Sequence changes in a minibinder against an archaeal restriction endonuclease

The target was a restriction endonuclease from Archaea, or possibly one domain of it.

Target sequence: MRRTDPGERWGDVVADSDATAAEYRDRGWTAVAAHPGDVNPVADAARVDVLLPGSEFEEANALVGDAEIDAVRVYAAAGEGVEYRLVVAEDDDAAVAVCVPTYLGTDEFEVLRAAADAAGALTVRLRPLDDRDVVEIDVTDPAVFFDEPADA

Starting binder sequence: MRLIVEDEDGDEVAVLIELERVDDDRYRPAIYVYEPGASPSDALRWVRIYNPGRTLEELVEELRRAIRSWKRFGR

Co-folded model of the target and the binder:
């Protein structure tokens, strides 16, 4: 079964995504906070697919479909059996940002991590329900998405 | 580097900052924000993919954002 319960912290991640987009807007940027319907790892392709409502997909596509994403930042947390990653992609020259909260079950996360490490890359693919188009965010260094805090 | 800093409300926050130099004056950060006295393993972590990375001045703003995010994130 590909569906993972998003778990108890999903609401917090979505709220943080909304707040992050609002901070960009306060700086004069145009920003979209996505609200995914489904998050599906595609380990063979070192990719995570994020299903969006059509209107949110069109907003994200309008902002970053042709843009040159020049920074990706990832906020991380974990819950019981779930890894949360808030992916923020920005094009500074265009002053646009797209905030994409994701969740993955711990087992799926580790399988995806291994595949992304082997490929040296991870792709976050935004998709509408009708699958006519996609927006891809390249996370060139998988560590940005996968690394976890360690004791120092 | 481990730090104790004050947030915008005057509350103390613990931070662990790891920097990877990617150019003469640019760095790729990992910033961990957590409760003073707790473990960095309980932190929010974020890393930027930079081309060409972030200067030390730019990293100050990244730190402020990380702290604001941590304060909103279910704590």
């Amino acid at each position: 079964m590909r569906r993972t319960d998003p778990g108890e912290r999903w609401g917090d991640v979505v709220a943080d995504s909304d707040a992050t987009a609002a901070e960009y807007r306060d700086r004069g940027w145009t920003a979209v906070a996505a609200h995914p319907g489904d998050v599906n790892p595609v380990a063979d392709a070192a990719r995570v697919d994020v299903l969006l409502p059509g209107s949110e997909f069109e907003e994200a596509n309008a902002l970053v479909g042709d843009a040159e994403i020049d920074a990706v930042r990832v906020y991380a947390a974990a819950g019981e059996g779930v890894e949360y990653r808030l992916v923020v992609a920005e094009d500074d020259d265009a002053a646009v940002a797209v905030c994409v909260p994701t969740y993955l079950g711990t087992d799926e996360f580790e399988v995806l991590r291994a595949a992304a490490d082997a490929a040296g890359a991870l792709t976050v693919r935004l998709r509408p329900l009708d699958d006519r188009d996609v927006v891809e965010i390249d996370v060139t260094d998988p560590a940005v998405f996968f690394d976890e805090p360690a004791d120092a | 580097m481990r730090l104790i800093v004050e947030d915008e409300d005057g509350d103390e926050v613990a931070v662990l900052i790891e920097l990877e130099r990617v150019d003469d004056d640019r760095y790729r950060p990992a910033i961990y924000v957590y409760e003073p006295g707790a473990s960095p393993s309980d932190a929010l972590r974020w890393v930027r993919i930079y081309n060409p990375g972030r200067t030390l001045e730019e990293l100050v703003e990244e730190l402020r954002r990380a702290i604001r995010s941590w304060k909103r994130f279910g704590r």

All structures and binding outcomes described here were predicted by computation, and none was measured in a laboratory.

1. The starting binder, as the first parent, received Tyr32→Phe and Phe73→Asp. Tyr32, in strand 3, had rested on target Pro149, and Phe73, in the helix, on target Asp12, Val13, Asp16 and Ala77. Due to these changes, the predicted interaction was severely undermined, and neither was kept. The variant could not be placed reliably on the target. A carboxylate beside two target aspartates was a plausible cause, although the changes were not separated.

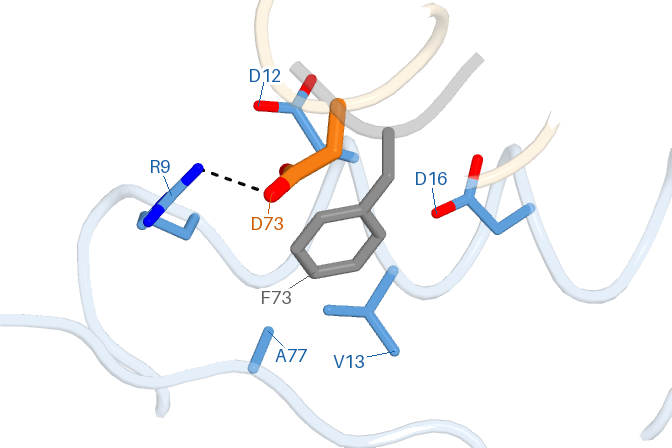
Binder Phe73→Asp is shown near target Asp12, Val13, Asp16 and Ala77, with the old side chain gray, the new one orange and target residues blue. These views use one predicted model apiece and draw its polar contacts as dashes; the text goes by what most predictions agree on, which may be fewer bonds.

2. Ile49→Tyr was combined with Phe73→Leu. Binder Ile49, in strand 4, had touched target Val144, while Phe73 had covered the patch around target Val13. Introduced into the binder, the pair gave a predicted affinity that was roughly conserved, and the parent was retained. Tyr49 kept the Val144 contact and added a backbone hydrogen bond with target Val72. Leu73 lay against target Asp12, Val13 and Asp16, with a backbone hydrogen bond to Arg9, suggesting that an aliphatic side chain could stand in for the ring.

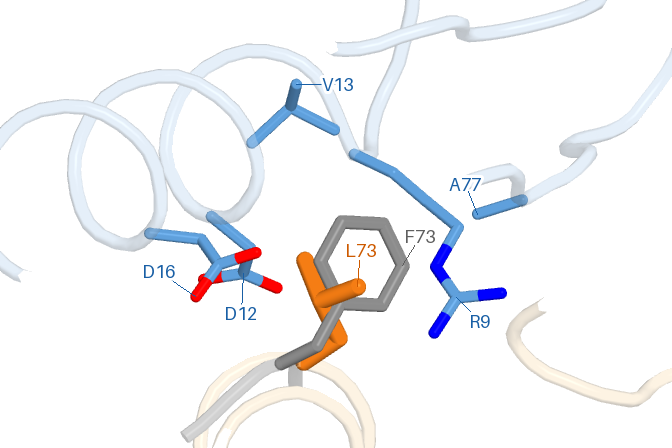
Binder Phe73→Leu is shown with target Arg9, Asp12, Val13 and Asp16.

3. The changes were Ala38→Gly and Leu44→Gly. Binder Ala38, in a loop, had no persistent contact, whereas Leu44, in strand 4, leaned on target Ala77. If tested, the variant was expected to come out far behind the parent, and it was discarded. No dependable binding arrangement emerged. Two glycines may have made the loop and strand too flexible, since other variants lost the Leu44 contact without penalty.

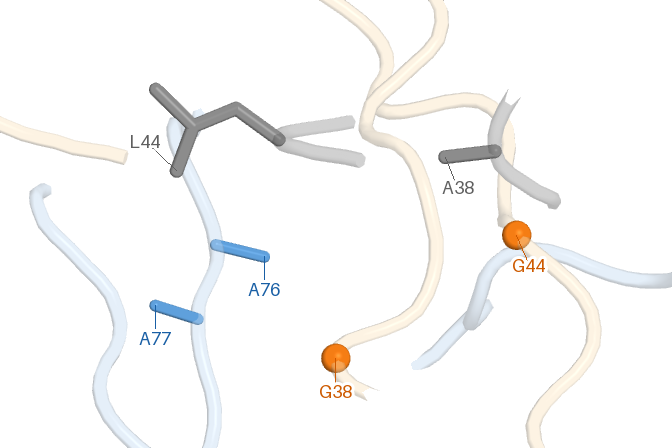
Binder Leu44→Gly and Ala38→Gly are overlaid on the parent's pose, with target Ala76 and Ala77.

4. Ala43→Trp was paired with Ile49→Phe. Binder Ala43, in a loop, had only grazed target Pro149, and Ile49 had contacted target Val144. With these changes, the predicted interaction was essentially undisturbed, and the parent stayed. Trp43 found no lasting partner, Phe49 merely brushed target Val72, Arg73 and Val144, and strand 4 lost packing against target Tyr75, Ala77 and Pro149. The added bulk apparently supplied little useful contact in this setting.

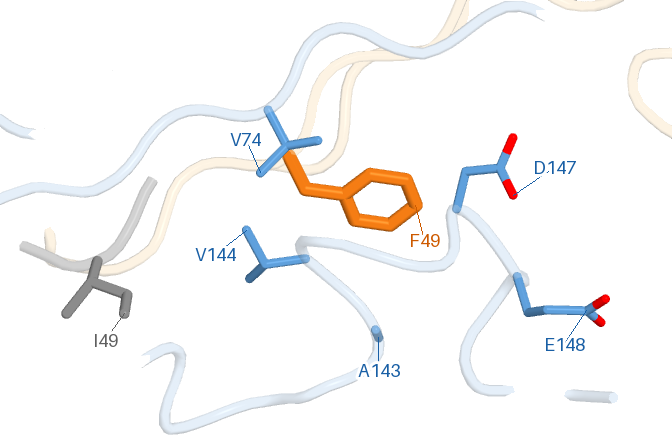
Binder Ile49→Phe is shown near target Val74, Ala143 and Val144, with the parent overlaid on the new pose.

5. Arg48→Trp and Ser69→Gly were made together. Binder Arg48, in strand 4, had sat near the like-charged target Arg73; Ser69, in the helix, had hydrogen-bonded to target Asp16 and touched Tyr75. Once introduced, the changes compromised the predicted affinity and were dropped. The binding geometry became uncertain. Any relief of charge repulsion may have been outweighed by a poorly fitting indole, or by glycine removing a hydrogen bond and loosening the helix.

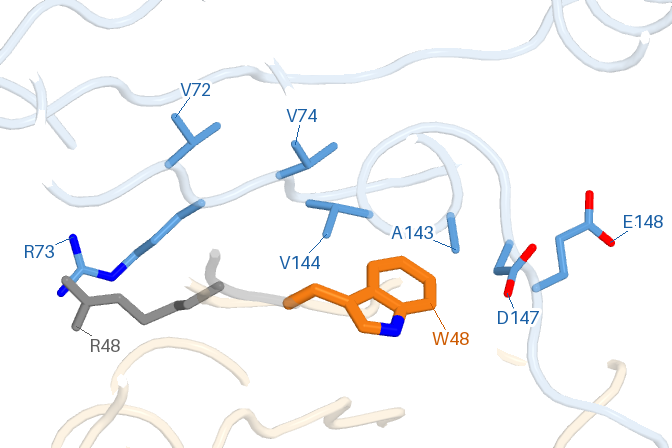
Binder Arg48→Trp is shown with target Arg73, Val74, Val144 and Asp147.

6. The binder helix received Arg72→Tyr and Phe73→Tyr. Arg72 had formed salt bridges with target Asp16 and Glu23 and touched Ala19, while Phe73 had occupied the target's Val13 patch. The variant was expected to test about level with the parent and was not adopted. Tyr72 lay against target Ala15, Asp16 and Ala19, and Tyr73 preserved the ring's contacts while hydrogen-bonding to Asp16. These interactions may have offset the lost salt bridges.

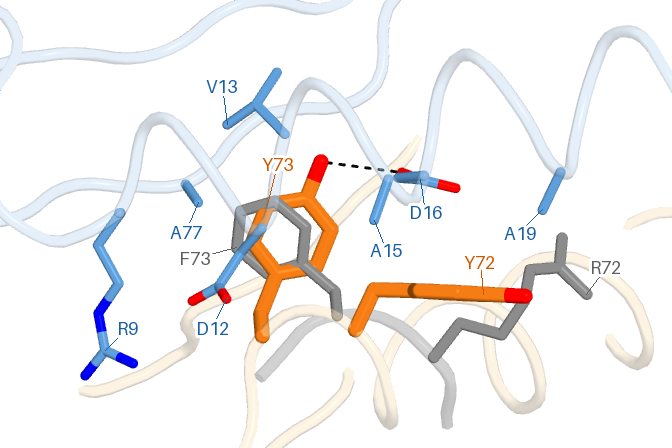
Binder Arg72→Tyr and Phe73→Tyr are shown with target Val13, Ala15, Asp16 and Ala19.

7. Arg28→Gly accompanied Arg65→Asp. Binder Arg28, in strand 3, had formed a salt bridge with target Asp141; Arg65, in the helix, had touched target Tyr24 close to Arg27 and Arg73. Due to the pair, the modelled interaction was greatly weakened, and the parent stood. No credible complex was obtained. Although aspartate might have suited the nearby target arginines, it could also have repelled target Glu23, and glycine removed a salt bridge while possibly destabilizing the strand.

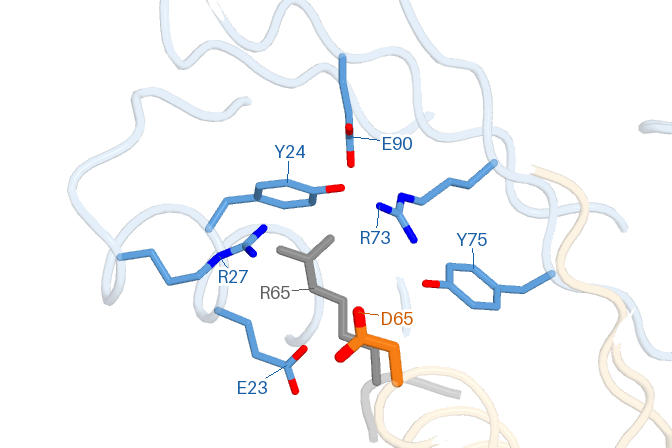
Binder Arg65→Asp is shown with target Glu23, Tyr24, Arg27 and Arg73.

8. Arg72→Ser and Phe73→Arg replaced the binder residues that had bridged to target Asp16 and Glu23 and covered target Val13, respectively. Introduced together, they lowered the predicted affinity and were not kept. The binder's position was poorly defined. Despite the acidic surroundings, arginine at position 73 probably replaced nonpolar packing poorly, and serine could not reproduce the salt bridges.

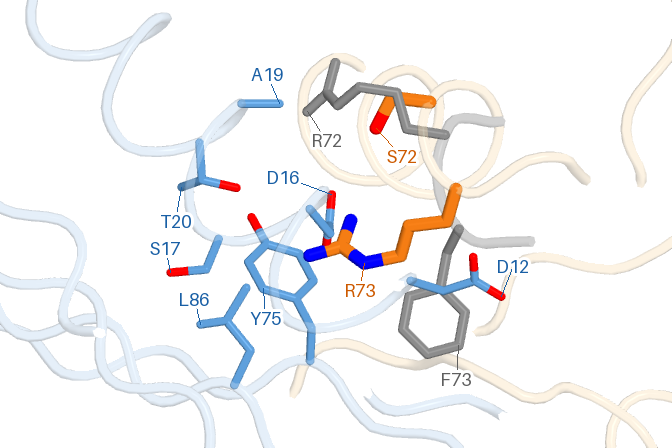
Binder Arg72→Ser and Phe73→Arg are overlaid on the parent's pose near target Asp12, Asp16, Ala19 and Thr20.

9. Ser69→Lys was made alone, where the binder serine had contacted target Asp16 and Tyr75. In a test, it was expected to finish roughly even with the parent, which was retained. Lys69 formed a salt bridge with target Asp16, hydrogen-bonded to Thr20 and still touched Tyr75. Binder Arg68, however, lost its salt bridge with target Glu23, which may have cancelled the gain.

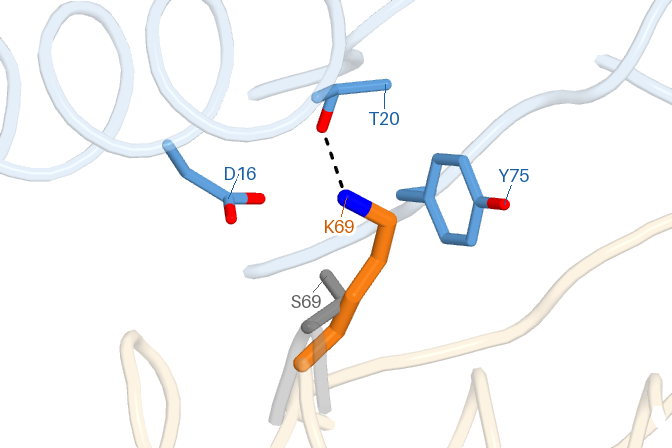
Binder Ser69→Lys is shown with target Asp16, Thr20 and Tyr75.

10. Binder strand 4 received Leu44→Val and Arg45→Tyr. Leu44 had touched target Ala77; Arg45 had paired with the backbone of target Ala76 and lain against Glu148 and Pro149. These changes left the predicted interaction largely undisturbed and were not carried forward. Val44 made only glancing contacts, and Tyr45 settled against target Tyr75. New packing of binder Trp46 against target Pro149, and of binder Val47 against Tyr75, perhaps balanced the losses along the strand.

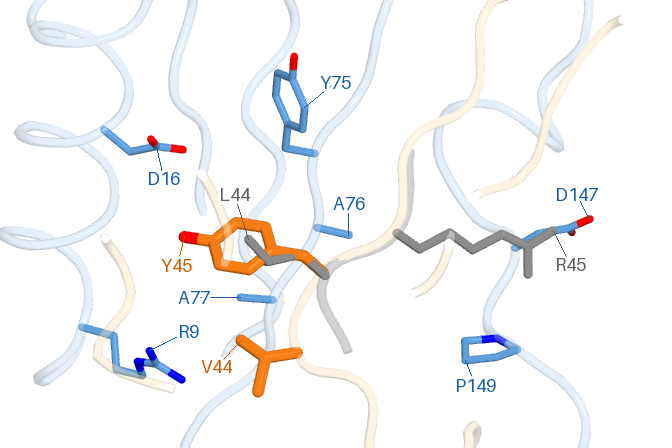
Binder Leu44→Val and Arg45→Tyr are shown with target Tyr75, Ala76, Ala77 and Pro149.

11. Glu62→Asp shortened a binder helix residue that had formed a salt bridge with target Arg73. Introduced alone, it gave a computed affinity that was approximately conserved, and the parent remained. Asp62 kept the bridge, while some contacts shifted around strand 4. Charge therefore seemed to matter more here than side-chain length.

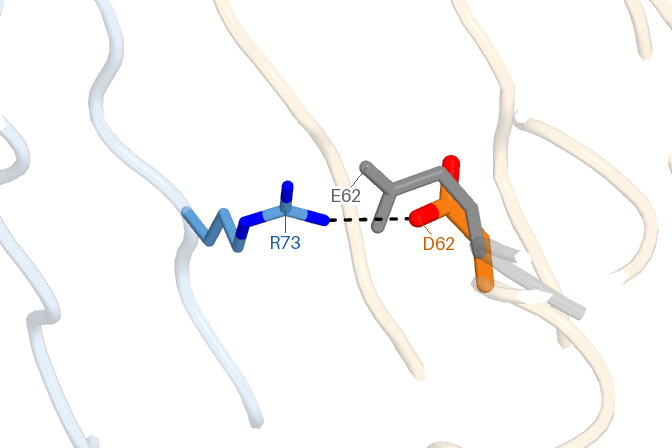
Binder Glu62→Asp is shown with target Arg73.

12. Ala66→Phe enlarged a binder helix residue that had made no sustained target contact. If tested, it was expected to fall behind the parent, and it was rejected. No reliable interface was available to explain the result. The ring may have crowded target Tyr75 or disturbed the binder's own packing.

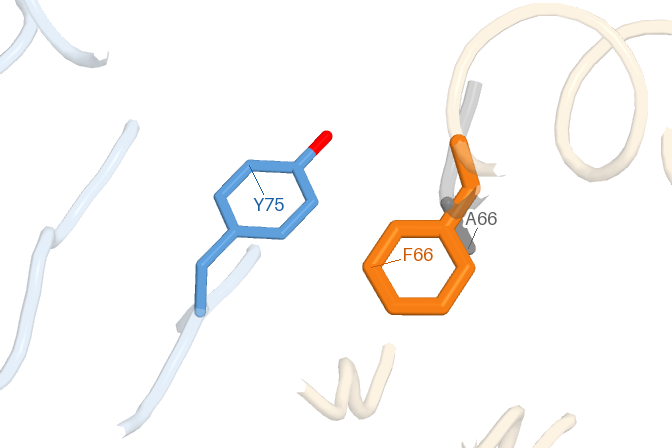
Binder Ala66→Phe is shown with target Tyr75.

13. Tyr32→Asp was combined with Tyr50→Asp. Binder Tyr32 had rested on target Pro149, and Tyr50, in the loop after strand 4, had lacked a stable partner. Due to these changes, the predicted interaction was reinforced, and the variant became the parent. Asp32 still touched Pro149 and hydrogen-bonded to the backbone of target Ala150. Asp50 paired backbone to backbone with target Val72, touched Val144, and hydrogen-bonded to Thr140 and the backbones of Thr140 and Asp141. Binder Arg45 also gained a salt bridge with target Asp16. Short carboxylates probably suited these exposed backbone groups, but neither change could be credited alone.

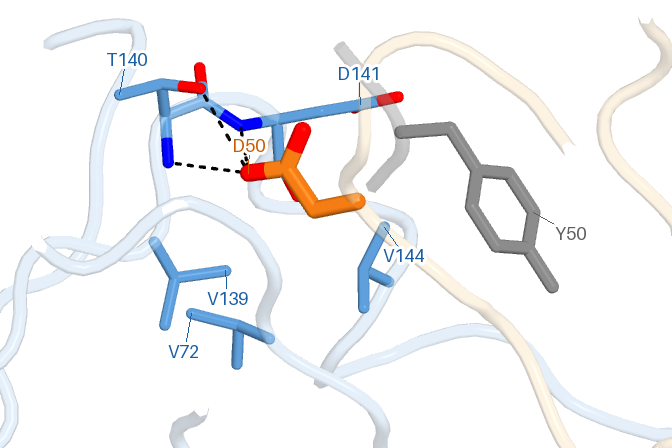
Binder Tyr50→Asp is shown near target Val72, Thr140, Asp141 and Val144, with the earlier binder overlaid on the new pose.

14. Phe73→Asn replaced the binder ring that, in this parent, lay against target Arg9, Asp12, Val13 and Ala77. Introduced into the binder, it severely compromised the predicted affinity and was discarded. Asn73 touched and hydrogen-bonded to target Asp16 only, and binder Arg45 lost its packing against target Tyr75. This single change suggested that a small polar residue could not replace broad nonpolar coverage, consistent with the earlier tolerance of leucine and tyrosine.

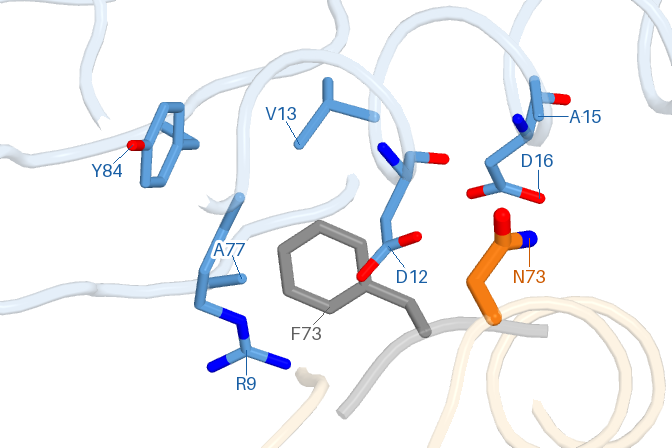
Binder Phe73→Asn is shown with target Arg9, Asp12, Val13, Asp16 and Ala77.

15. Ile49→Phe was made alone, with the binder isoleucine now resting against target Arg73. If tested, it was expected to come out ahead of the parent, which it replaced. Phe49 contacted the same arginine, and binder Trp46 lost contact with target Asp147, so the contacts did not explain the gain. The ring may have covered the arginine more effectively. Its neutral showing in trial 4 had involved a different parent and an accompanying change.

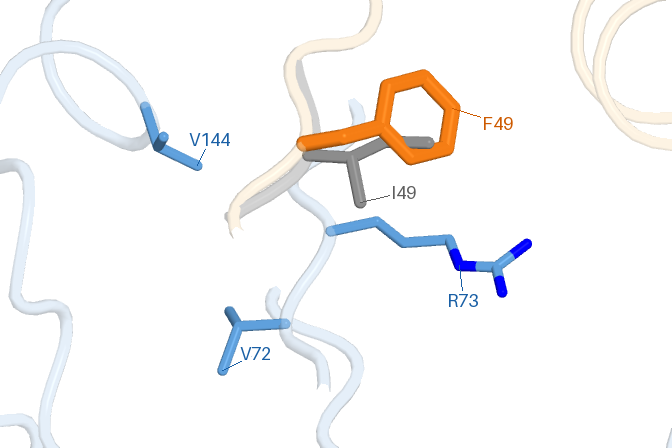
Binder Ile49→Phe is shown with target Val72, Arg73 and Val144.

16. The binder received Tyr34→Phe, Arg45→Val, Ser69→Lys and Gly74→Arg. Tyr34, in strand 3, had made no regular contact, and Arg45 had engaged target Asp16, Tyr75 and Ala76. In the helix, Ser69 had contacted target Asp16 and Tyr75, and the Gly74 backbone had hydrogen-bonded to target Asp12. Due to the combination, the modelled interaction was strengthened, and all four changes entered the parent. Lys69 formed a salt bridge with target Asp16, hydrogen-bonded to Thr20 and touched Tyr75. Val45 only skimmed target Ala76, and Phe34 and Arg74 had no lasting partners. Binder Leu44 and Trp46 gained contacts with target Ala78, and binder Arg28 regained its bridge to target Asp141. Lysine, neutral in trial 9, may have benefited from Arg45 no longer competing for Asp16, although no change was isolated here.

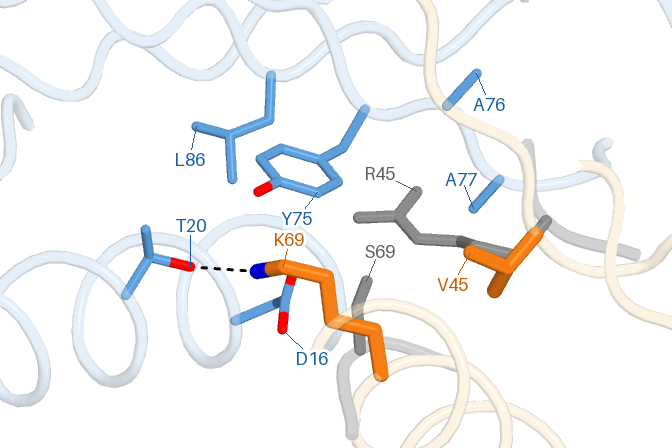
Binder Ser69→Lys and Arg45→Val are shown with target Asp16, Thr20, Tyr75 and Ala76.

17. Arg48→Val was paired with Phe49→Val. Binder Arg48 had paired with the backbone of target Val74, touched Val144 and formed a salt bridge with Asp147; Phe49 had lain against target Arg73. Introduced together, the valines gave a much lower predicted affinity and were dropped. They retained the Val74, Val144 and Arg73 contacts, but the Asp147 bridge disappeared, as did the strand's hold on target Ala78. Loss of charge and of side-chain surface probably outweighed new contacts elsewhere.

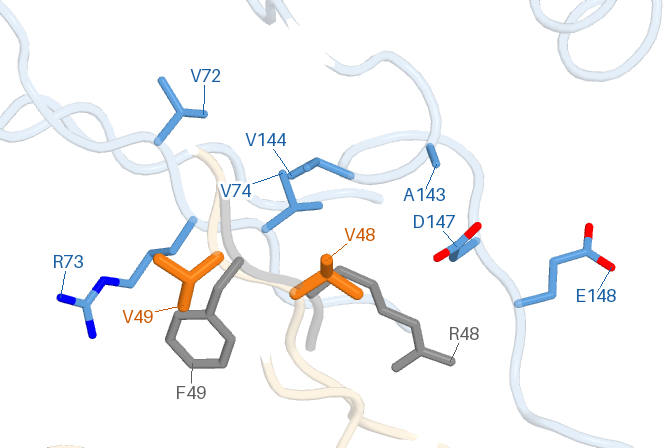
Binder Arg48→Val and Phe49→Val are shown with target Arg73, Val74, Val144 and Asp147.

18. Val45→Ala accompanied Glu62→Lys. Binder Val45 had scarcely reached target Ala76, whereas Glu62 had formed a salt bridge with target Arg73 and a hydrogen bond to Tyr75. The variant was expected to test far behind the parent and was rejected. It could not be positioned with confidence. Charge reversal opposite Arg73 was the likelier cause, given that aspartate had been tolerated, though a contribution from Ala45 was not excluded.

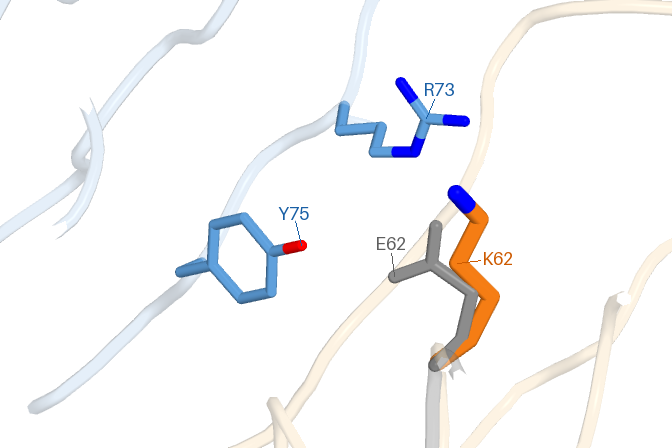
Binder Glu62→Lys is shown with target Arg73 and Tyr75.

19. Arg48→Phe was combined with Asn51→Phe. Binder Arg48 had engaged target Val74, Val144 and Asp147, and Asn51, in a loop, had lightly brushed target Asp70 and Ala71. Due to these changes, the predicted interaction was strongly undermined, and the parent was kept. Phe48 preserved the backbone pairing and packing but not the Asp147 salt bridge, while Phe51 made only marginal contact. The same bridge had been lost in trial 17, pointing to a need for positive charge, although both trials included a second change.

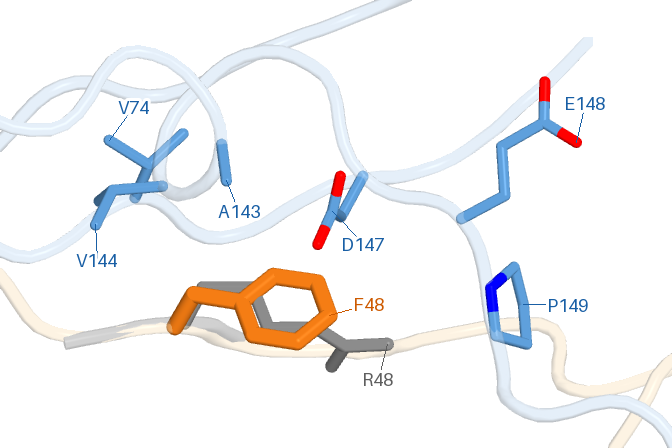
Binder Arg48→Phe is shown with target Val74, Val144 and Asp147.

The best design overall came from trial 16 and was predicted to bind far better than the starting binder, with a confidently modelled interface. It carried Tyr32→Asp, Tyr34→Phe, Arg45→Val, Ile49→Phe, Tyr50→Asp, Ser69→Lys and Gly74→Arg.

Final binder sequence: MRLIVEDEDGDEVAVLIELERVDDDRYRPAIDVFEPGASPSDALVWVRFDNPGRTLEELVEELRRAIRKWKRFRR

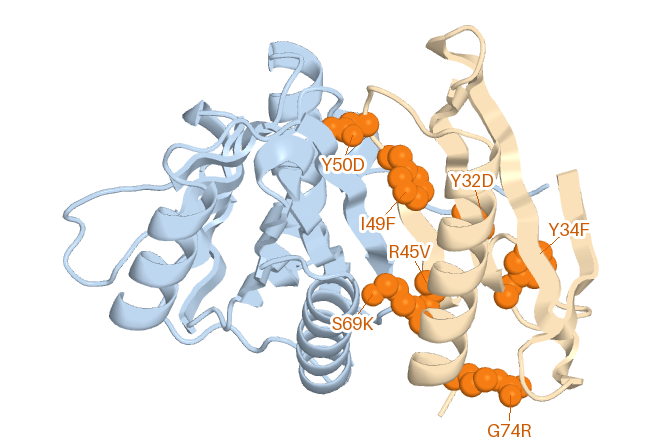
The whole final complex is shown with the target pale blue, the binder pale orange and side chains that differ from the start as orange spheres.

The predictions favored a binder that paired a strand with the target's strand, joining the backbones of binder residues 44, 46, 48 and 50 to target Ala78, Ala76, Val74 and Val72, respectively. Along this stretch, binder Trp46 packed broadly, and the preferred side chains were arginine at 48 for target Asp147 and phenylalanine at 49 against target Arg73. Aspartates at binder positions 32 and 50 were favored as a pair, and binder Arg28 added a salt bridge with target Asp141.

On the binder helix, the predictions favored an acid at 62 facing target Arg73, a small residue at 66, lysine or serine at 69 for target Asp16, and a large, mainly nonpolar residue at 73 over target Val13 and Ala77. They disfavored a small polar residue at 73 and a bulky ring at 66. On the less direct evidence of paired changes, they also disfavored a charge at 73, charge reversal at 62 or 65, removal of Arg48, and new glycines in the contacting strands or helix.